# Mutations in a minibinder for a Pandoraea pnomenusa protease

The target, a Zn-dependent protease with TPR repeats from Pandoraea pnomenusa: MKRETQNLELASDEVRLLTEIAVVAIGRRDPDRARQLFAALCELRPDVDFPYIGLALALMSGGRAADAVKLLEEADRRFPNNAAIQTHLGMALLLNDRRTHSTAMLNRVVRRRDIGQQDKRLARALLLQPIPSYSTH

The starting binder, 67 residues long: DDDDDDDDFTEELFAAVFLFYLILFISLIEKKSGKGGKKKEEELKQAPKVAKLMAVSFLRSFSDFFS

The two are predicted to dock like this:
Amino acid sequence: MKRETQNLELASDEVRLLTEIAVVAIGRRDPDRARQLFAALCELRPDVDFPYIGLALALMSGGRAADAVKLLEEADRRFPNNAAIQTHLGMALLLNDRRTHSTAMLNRVVRRRDIGQQDKRLARALLLQPIPSYSTH
Amino acid sequence: DDDDDDDDFTEELFAAVFLFYLILFISLIEKKSGKGGKKKEEELKQAPKVAKLMAVSFLRSFSDFFS
């Protein structure tokens, strides 16, 4: 019996639906729609890391890696020590041809003792990306 | 709150995110590795595994968002 069609959870249900649409837009290769939706989610829930990661993915998918780097640097300040943000920042830096910065960030993630093995595996996989033959430090 | 139907939804979300990460990661490998060879082929072979790990991590954050 449906007697409790209240608006008490409407904001939560609306945010969930909006997020699901934004994620599907990523899979449909519609980066402009995904960007608009995740940008709105960032404004609706500025205290959560997930919309920042989604927005960064939309920016990278749209060929705007430099903008994704700026966003993720801001998110890294807002959510310090967030391994998912740091790993995605490393990815955005690679796409933006900033390999030295990416390597430094990803090595920081790999050396952390406070994160799970899956986060480390992600960072290590990104570190295995080829870098041109230069002197290394 | 029954989340049985969410399993199908979660699988659709996973597929979307997985495909996105896979395409992005393959693009990164191809952009950087113009020379081909064993290293490029190994990275392409590993790309689905990396994409899966990233998609799982992403969806874990998604689930935590609504917990």

The site is a largely hydrophobic surface formed by several target helices. The binder's first helix lies across target I26, L57, M60 and L95, while its second runs from target A125 and L122 past F50 to V15.

Every structure here is predicted, and every effect comes from comparing computed interfaces rather than from measurement. Each mutant is built on the parent sequence, the best design so far, and its mutations carry forward only if it improves on that parent.

## F20->L, Y21->L and L24->A

These mutations shrink three first-helix side chains. Binder F20 touches target I26, L57 and S61; Y21 meets target L57 and hydrogen-bonds to H88; L24 rests on target M60, M91 and L95. For this binder, the set is predicted to hinder binding. No reliable pose emerges, perhaps because nonpolar bulk and a hydrogen bond are removed together.

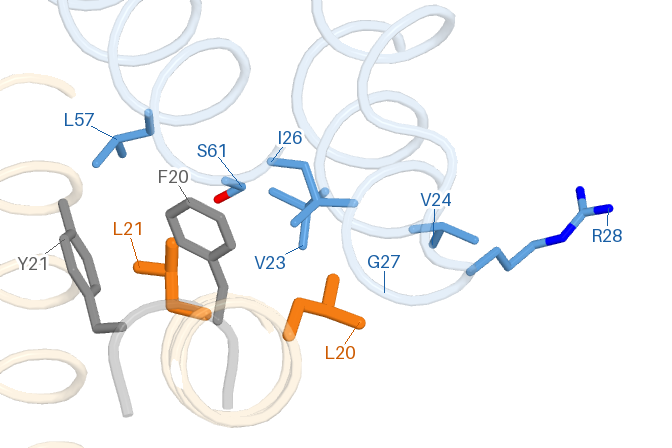
F20->L and Y21->L near target I26, L57 and S61, with old side chains gray, new ones orange and target residues blue. Throughout, dashed lines are the polar contacts of just the one model drawn; the text counts only contacts that most of the models share.

## F25->H and K31->N

Binder F25 touches target L126, while K31 forms a salt bridge with target D97 and a hydrogen bond to the L95 backbone. Predicted binding after the mutations is weaker. The binder's placement is uncertain, but histidine is more polar than phenylalanine, and neutral asparagine cannot form a salt bridge.

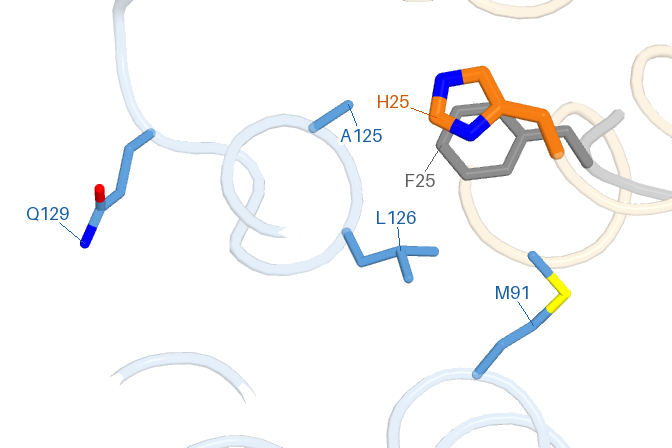
F25->H near target M91, A125 and L126.

## E43->G and R60->F

In the binder's second helix, E43 grazes target L128 and R60 has no regular partner. The mutations, when placed in the parent sequence, shift modelled binding very unfavorably. No dependable pose results, and the old contacts do not explain the loss. Glycine may destabilize the helix.

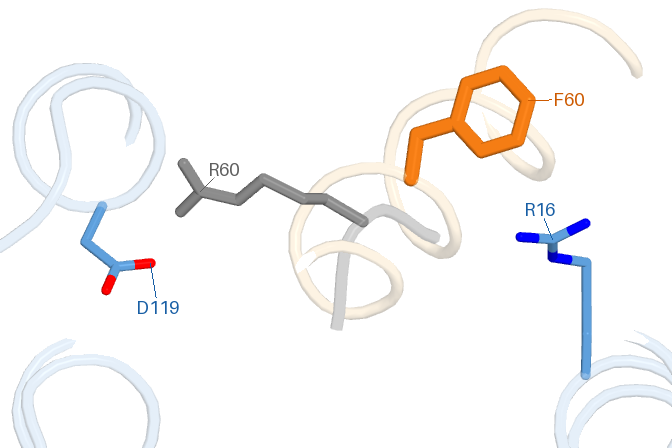
R60->F with target R16 and D119.

## F25->R, K32->E and F62->Y

Binder F25 meets target L126, loop residue K32 brushes target R99, and F62 lies against target T19, E20 and F50. In this mutant, the binder's predicted hold is weaker. The new contacts cannot be assigned reliably, though placing charged arginine against leucine is one plausible cost.

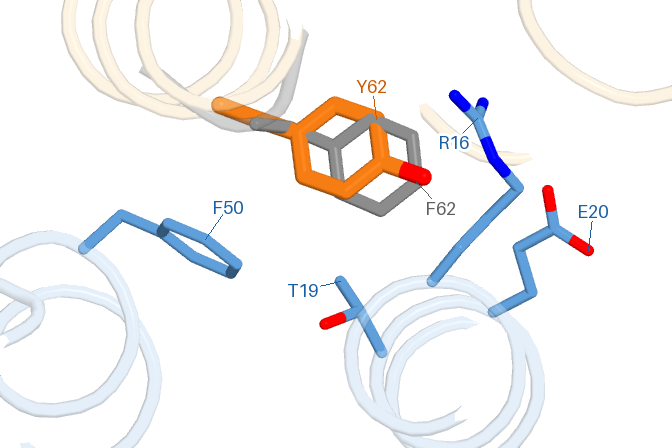
F62->Y near target T19, E20 and F50.

## M54->F and F66->M

On the second helix, binder M54 touches target M91 and L122, and F66 covers target V15, R16 and T19. Swap in both mutations and the design ends up a much stronger predicted binder, becoming the parent sequence. Binder F54 adds target T87 and L126 to the earlier contacts, while M66 keeps only target R16. The ring may fill its hydrophobic recess more fully, but either mutation could supply the gain.

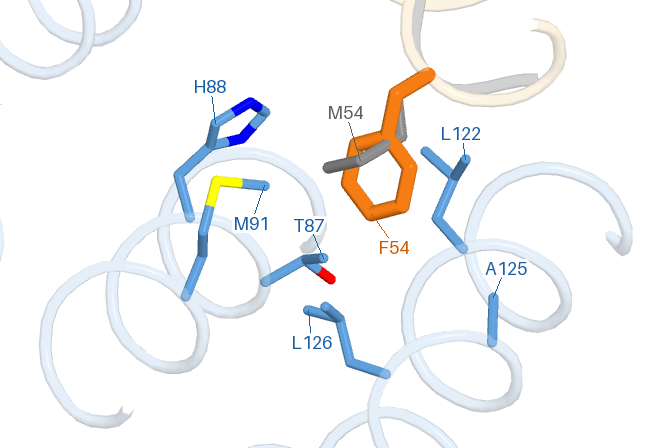
M54->F among target T87, M91, L122 and L126.

## A16->L, E43->Q and S61->E

Binder A16 skims target V23 and G27, E43 grazes target L128, and binder S61 touches target F50. For this binder, the set is predicted to be binding-neutral. Binder L16 rests on target G27, and Q43 meets target P130 and hydrogen-bonds to the Q129 backbone. Binder E61 retains target F50 but approaches D49, whose like charge may offset any gains.

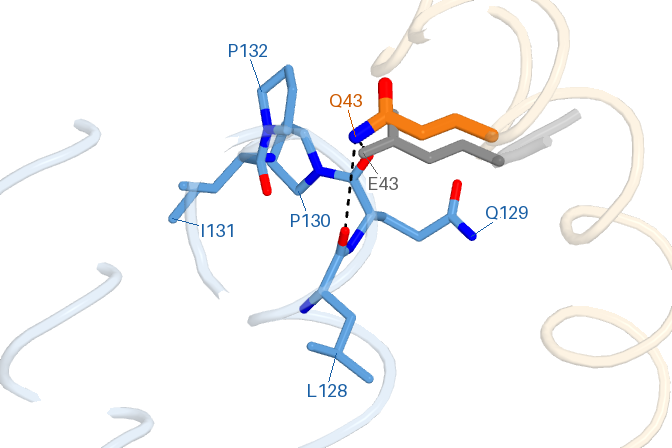
E43->Q beside target L128, Q129 and P130.

## F20->I and F54->T

Binder F20 touches target I26, L57 and S61, and F54 meets target T87, M91, L122 and L126. Computed binding after replacing both rings is about the same. Binder I20 trades target S61 for V23, while T54 keeps only target M91 and L122. A better fit at position 20 may balance a poorer one at 54.

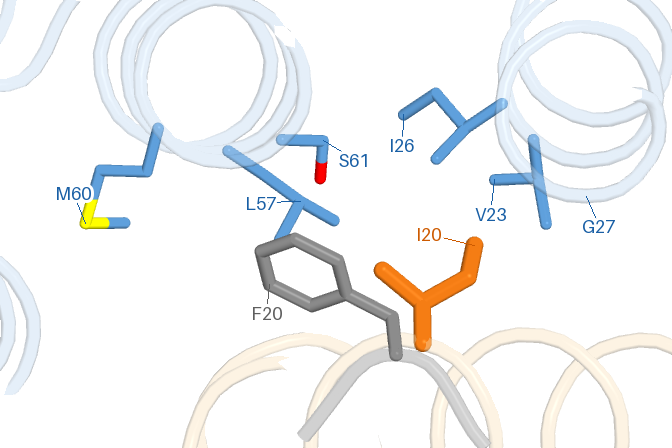
F20->I near target V23, I26 and L57.

## F9->R and F20->K

Binder F9 lies against target E20, and F20 against target I26, L57 and S61. The two positive charges, placed in the parent sequence, shift predicted binding very unfavorably. The complex has no trustworthy pose. A likely cost is stripping water from lysine to seat it in a nonpolar patch.

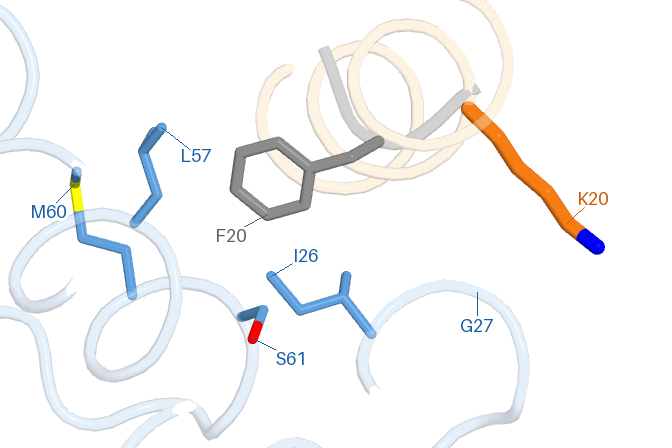
F20->K near target I26, L57 and M60.

## F20->V, V56->R and F62->W

Binder F20 covers target I26, L57 and S61, V56 makes no lasting contact, and F62 meets target T19, E20 and F50. In this mutant, the modelled hold is stronger, and all three mutations enter the parent sequence. Binder V20 retains target I26 and L57, W62 rests on target T19 and F50, and R56 stays unengaged. Compact valine or the broader tryptophan ring may fit better; their effects are not separated.

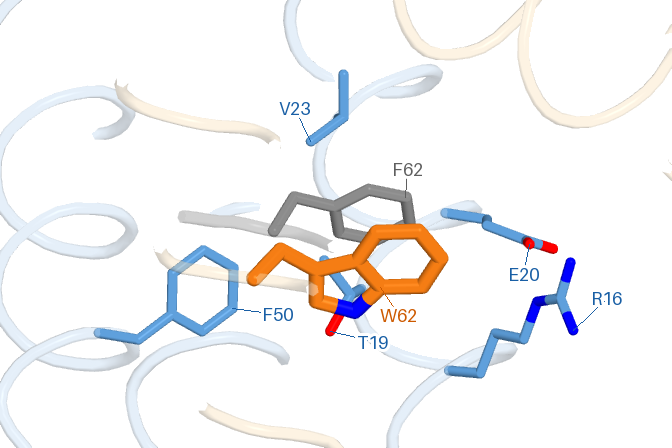
F62->W beside target T19, V23 and F50.

## G36->T, S61->D and M66->F

Binder loop residue G36 has no regular partner, binder S61 touches target F50, and M66 touches target R16. Swap these mutations in and the design ends up a weaker predicted binder. Binder T36 remains free, D61 keeps target F50, and F66 adds target S12 and V15. Elsewhere, binder F25 loses target A125 and L128, suggesting a less favorable seating.

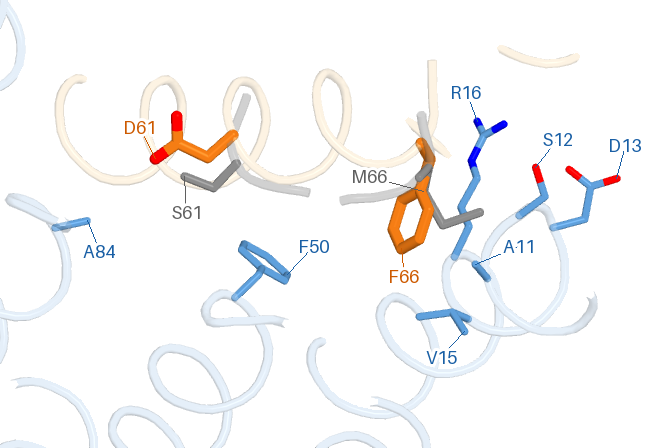
M66->F and S61->D near target S12, V15, R16 and F50.

## V20->F, F54->S and R60->T

Binder V20 touches target I26 and L57, F54 sits among target T87, M91, L122 and L126, and R60 brushes target Q118. For this binder, the set is expected to hinder binding greatly. Binder F20 regains target S61, but S54 only grazes target L122, and T60 has no stable contact. Emptying the recess at 54 probably hurts, especially without a smaller residue at 20 to compensate.

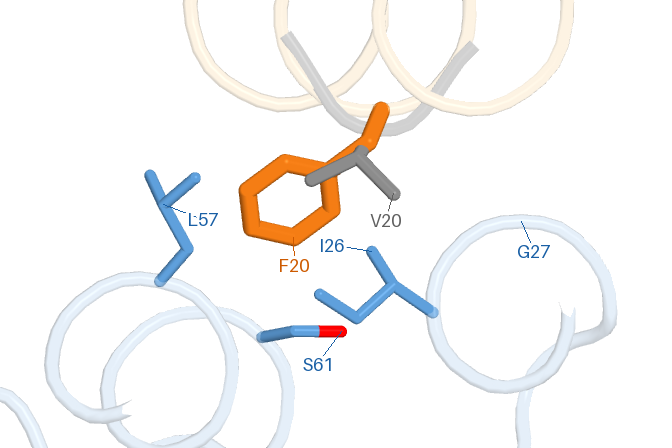
V20->F near target I26, L57 and S61.

## F9->I, K32->Q and K49->L

Binder F9 now lacks a consistent partner, K32 touches target L128, and K49 skims target Y134. Predicted binding after the mutations is essentially the same. Binder I9 stays free, Q32 keeps target L128, and L49 meets target I131. These peripheral positions appear tolerant.

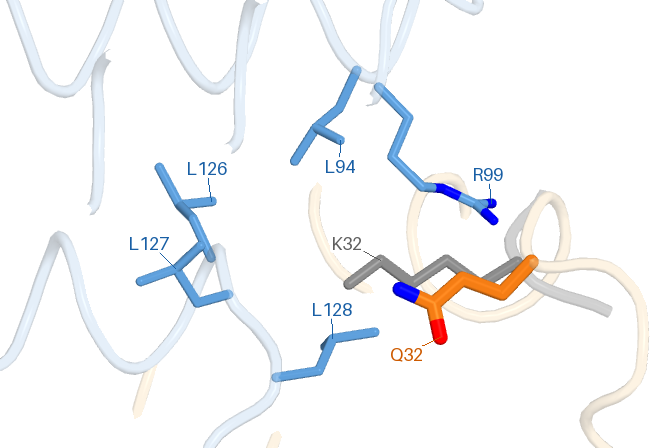
K32->Q near target R99 and L128.

## D6->G, Q46->A and K49->L

Binder D6 and Q46 make no lasting contacts, and K49 just reaches target Y134. Placed in the parent sequence, the mutations leave computed binding about where it was. Binder G6 and A46 remain unengaged and L49 brushes target I131, so the interface probably changes too little to matter.

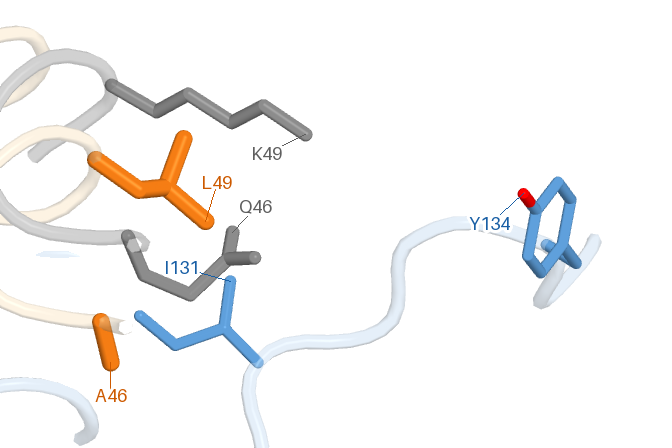
K49->L and Q46->A with target I131 and Y134.

## L28->I, K35->E and S57->Q

Binder L28 rests on target L94 and L95, loop residue K35 has no regular partner, and S57 grazes target L122. In this mutant, the predicted hold is stronger, making it the parent sequence. Binder I28 keeps both leucines and E35 stays free. Binder Q57 lies against target L122 and hydrogen-bonds to D119. Glutamine's longer reach is a plausible cause, though it is not tested alone.

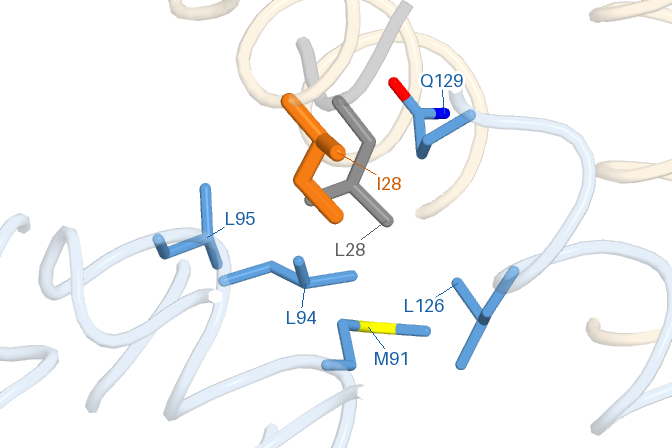
L28->I beside target L94 and L95.

## I29->V, Q57->E and F58->T

Binder I29 has no stable contact, Q57 hydrogen-bonds to target D119, and F58 nestles among target V23, F50, I53 and L57. Swap in the three and the design ends up a weaker predicted binder. Binder V29 skims target Q129, E57 puts a like charge beside target D119, and T58 retains only target F50. Repulsion and lost hydrophobic burial may both contribute.

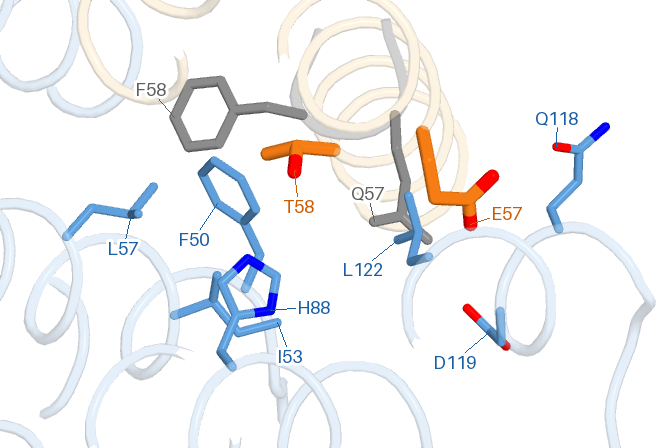
F58->T and Q57->E near target F50, I53, L57 and D119.

## A16->M and M66->F

Binder A16 sits against target G27, and M66 against target R16 and T19. For this binder, the pair is predicted to hinder binding. Binder M16 adds target V24 and F66 adds target V15, so the contacts do not explain the decline. Both mutants that restore F66 fare worse, hinting that methionine suits this end of the helix.

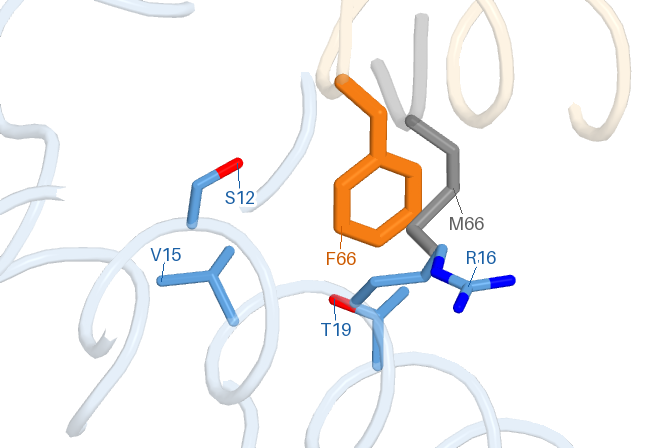
M66->F near target V15, R16 and T19.

## L24->F, I28->W and E43->D

Binder L24 touches target M60, I28 meets target L94 and L95, and E43 rests on target L128. In the parent sequence, these mutations shift modelled binding very unfavorably. Binder F24 adds target L57, S61, M91 and L95, W28 trades target L95 for L128, and D43 only grazes that L128. Binder V20, F25 and K31 each lose a contact, suggesting that the large rings wedge the first helix out of position.

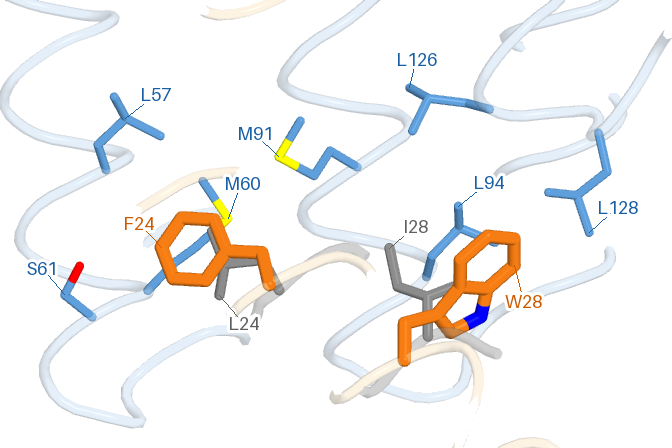
L24->F and I28->W near target M60, M91, L94 and L128.

## A16->S, V20->F and F65->N

Binder A16 touches target G27, V20 meets target I26 and L57, and F65 is surrounded by target V15, T19, R45, V48, F50 and P51. Predicted binding after the mutations is much weaker. Binder S16 moves to target V23, F20 adds target S61, and N65 keeps only target V48. Small, polar asparagine probably leaves the pocket unfilled, and the restored F20 may add to the cost.

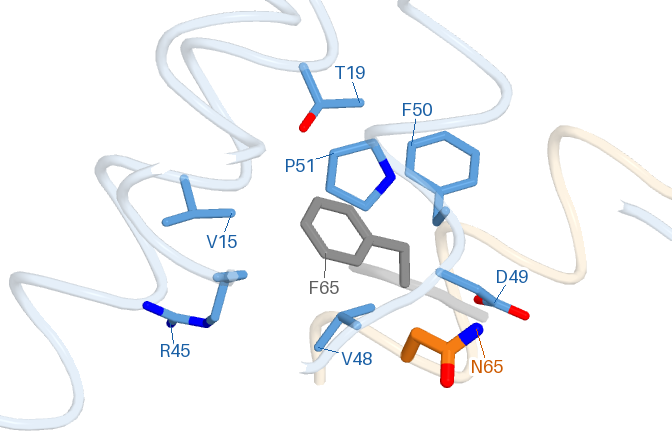
F65->N among target V15, R45, V48 and F50.

## The final design and what the target favors

The best design overall: DDDDDDDDFTEELFAAVFLVYLILFISIIEKKSGEGGKKKEEELKQAPKVAKLFARQFLRSWSDFMS

It carries F20->V, L28->I, K35->E, M54->F, V56->R, S57->Q, F62->W and F66->M, and is predicted to bind far better than the start, with a confidently modelled interface.

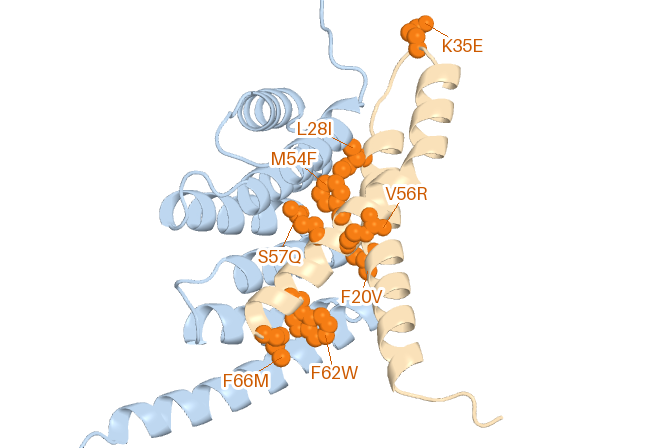
The final complex, with the target pale blue, the binder pale orange and side chains that differ from the start as orange spheres.

Because the mutations come in groups, individual preferences are inferences. The predictions favor an aromatic face on the binder's second helix: F54 against target M91 and L122, and F58, W62 and F65 around target F50. Flexible methionine is favored at binder position 66.

On the first helix, they favor modest aliphatic side chains at 20, 24 and 28, with F25 against target L126. The favored polar contacts join binder Y21 to target H88, binder K31 to target D97, and binder Q57 to target D119.

The predictions disfavor positive charge at binder positions 20 and 25, an acid at 57, small polar replacements at 58 and 65, serine at 54, and large rings at 24 and 28 together. Extra contact is not enough by itself: the favored side chains fill their own patch while leaving their neighbors seated.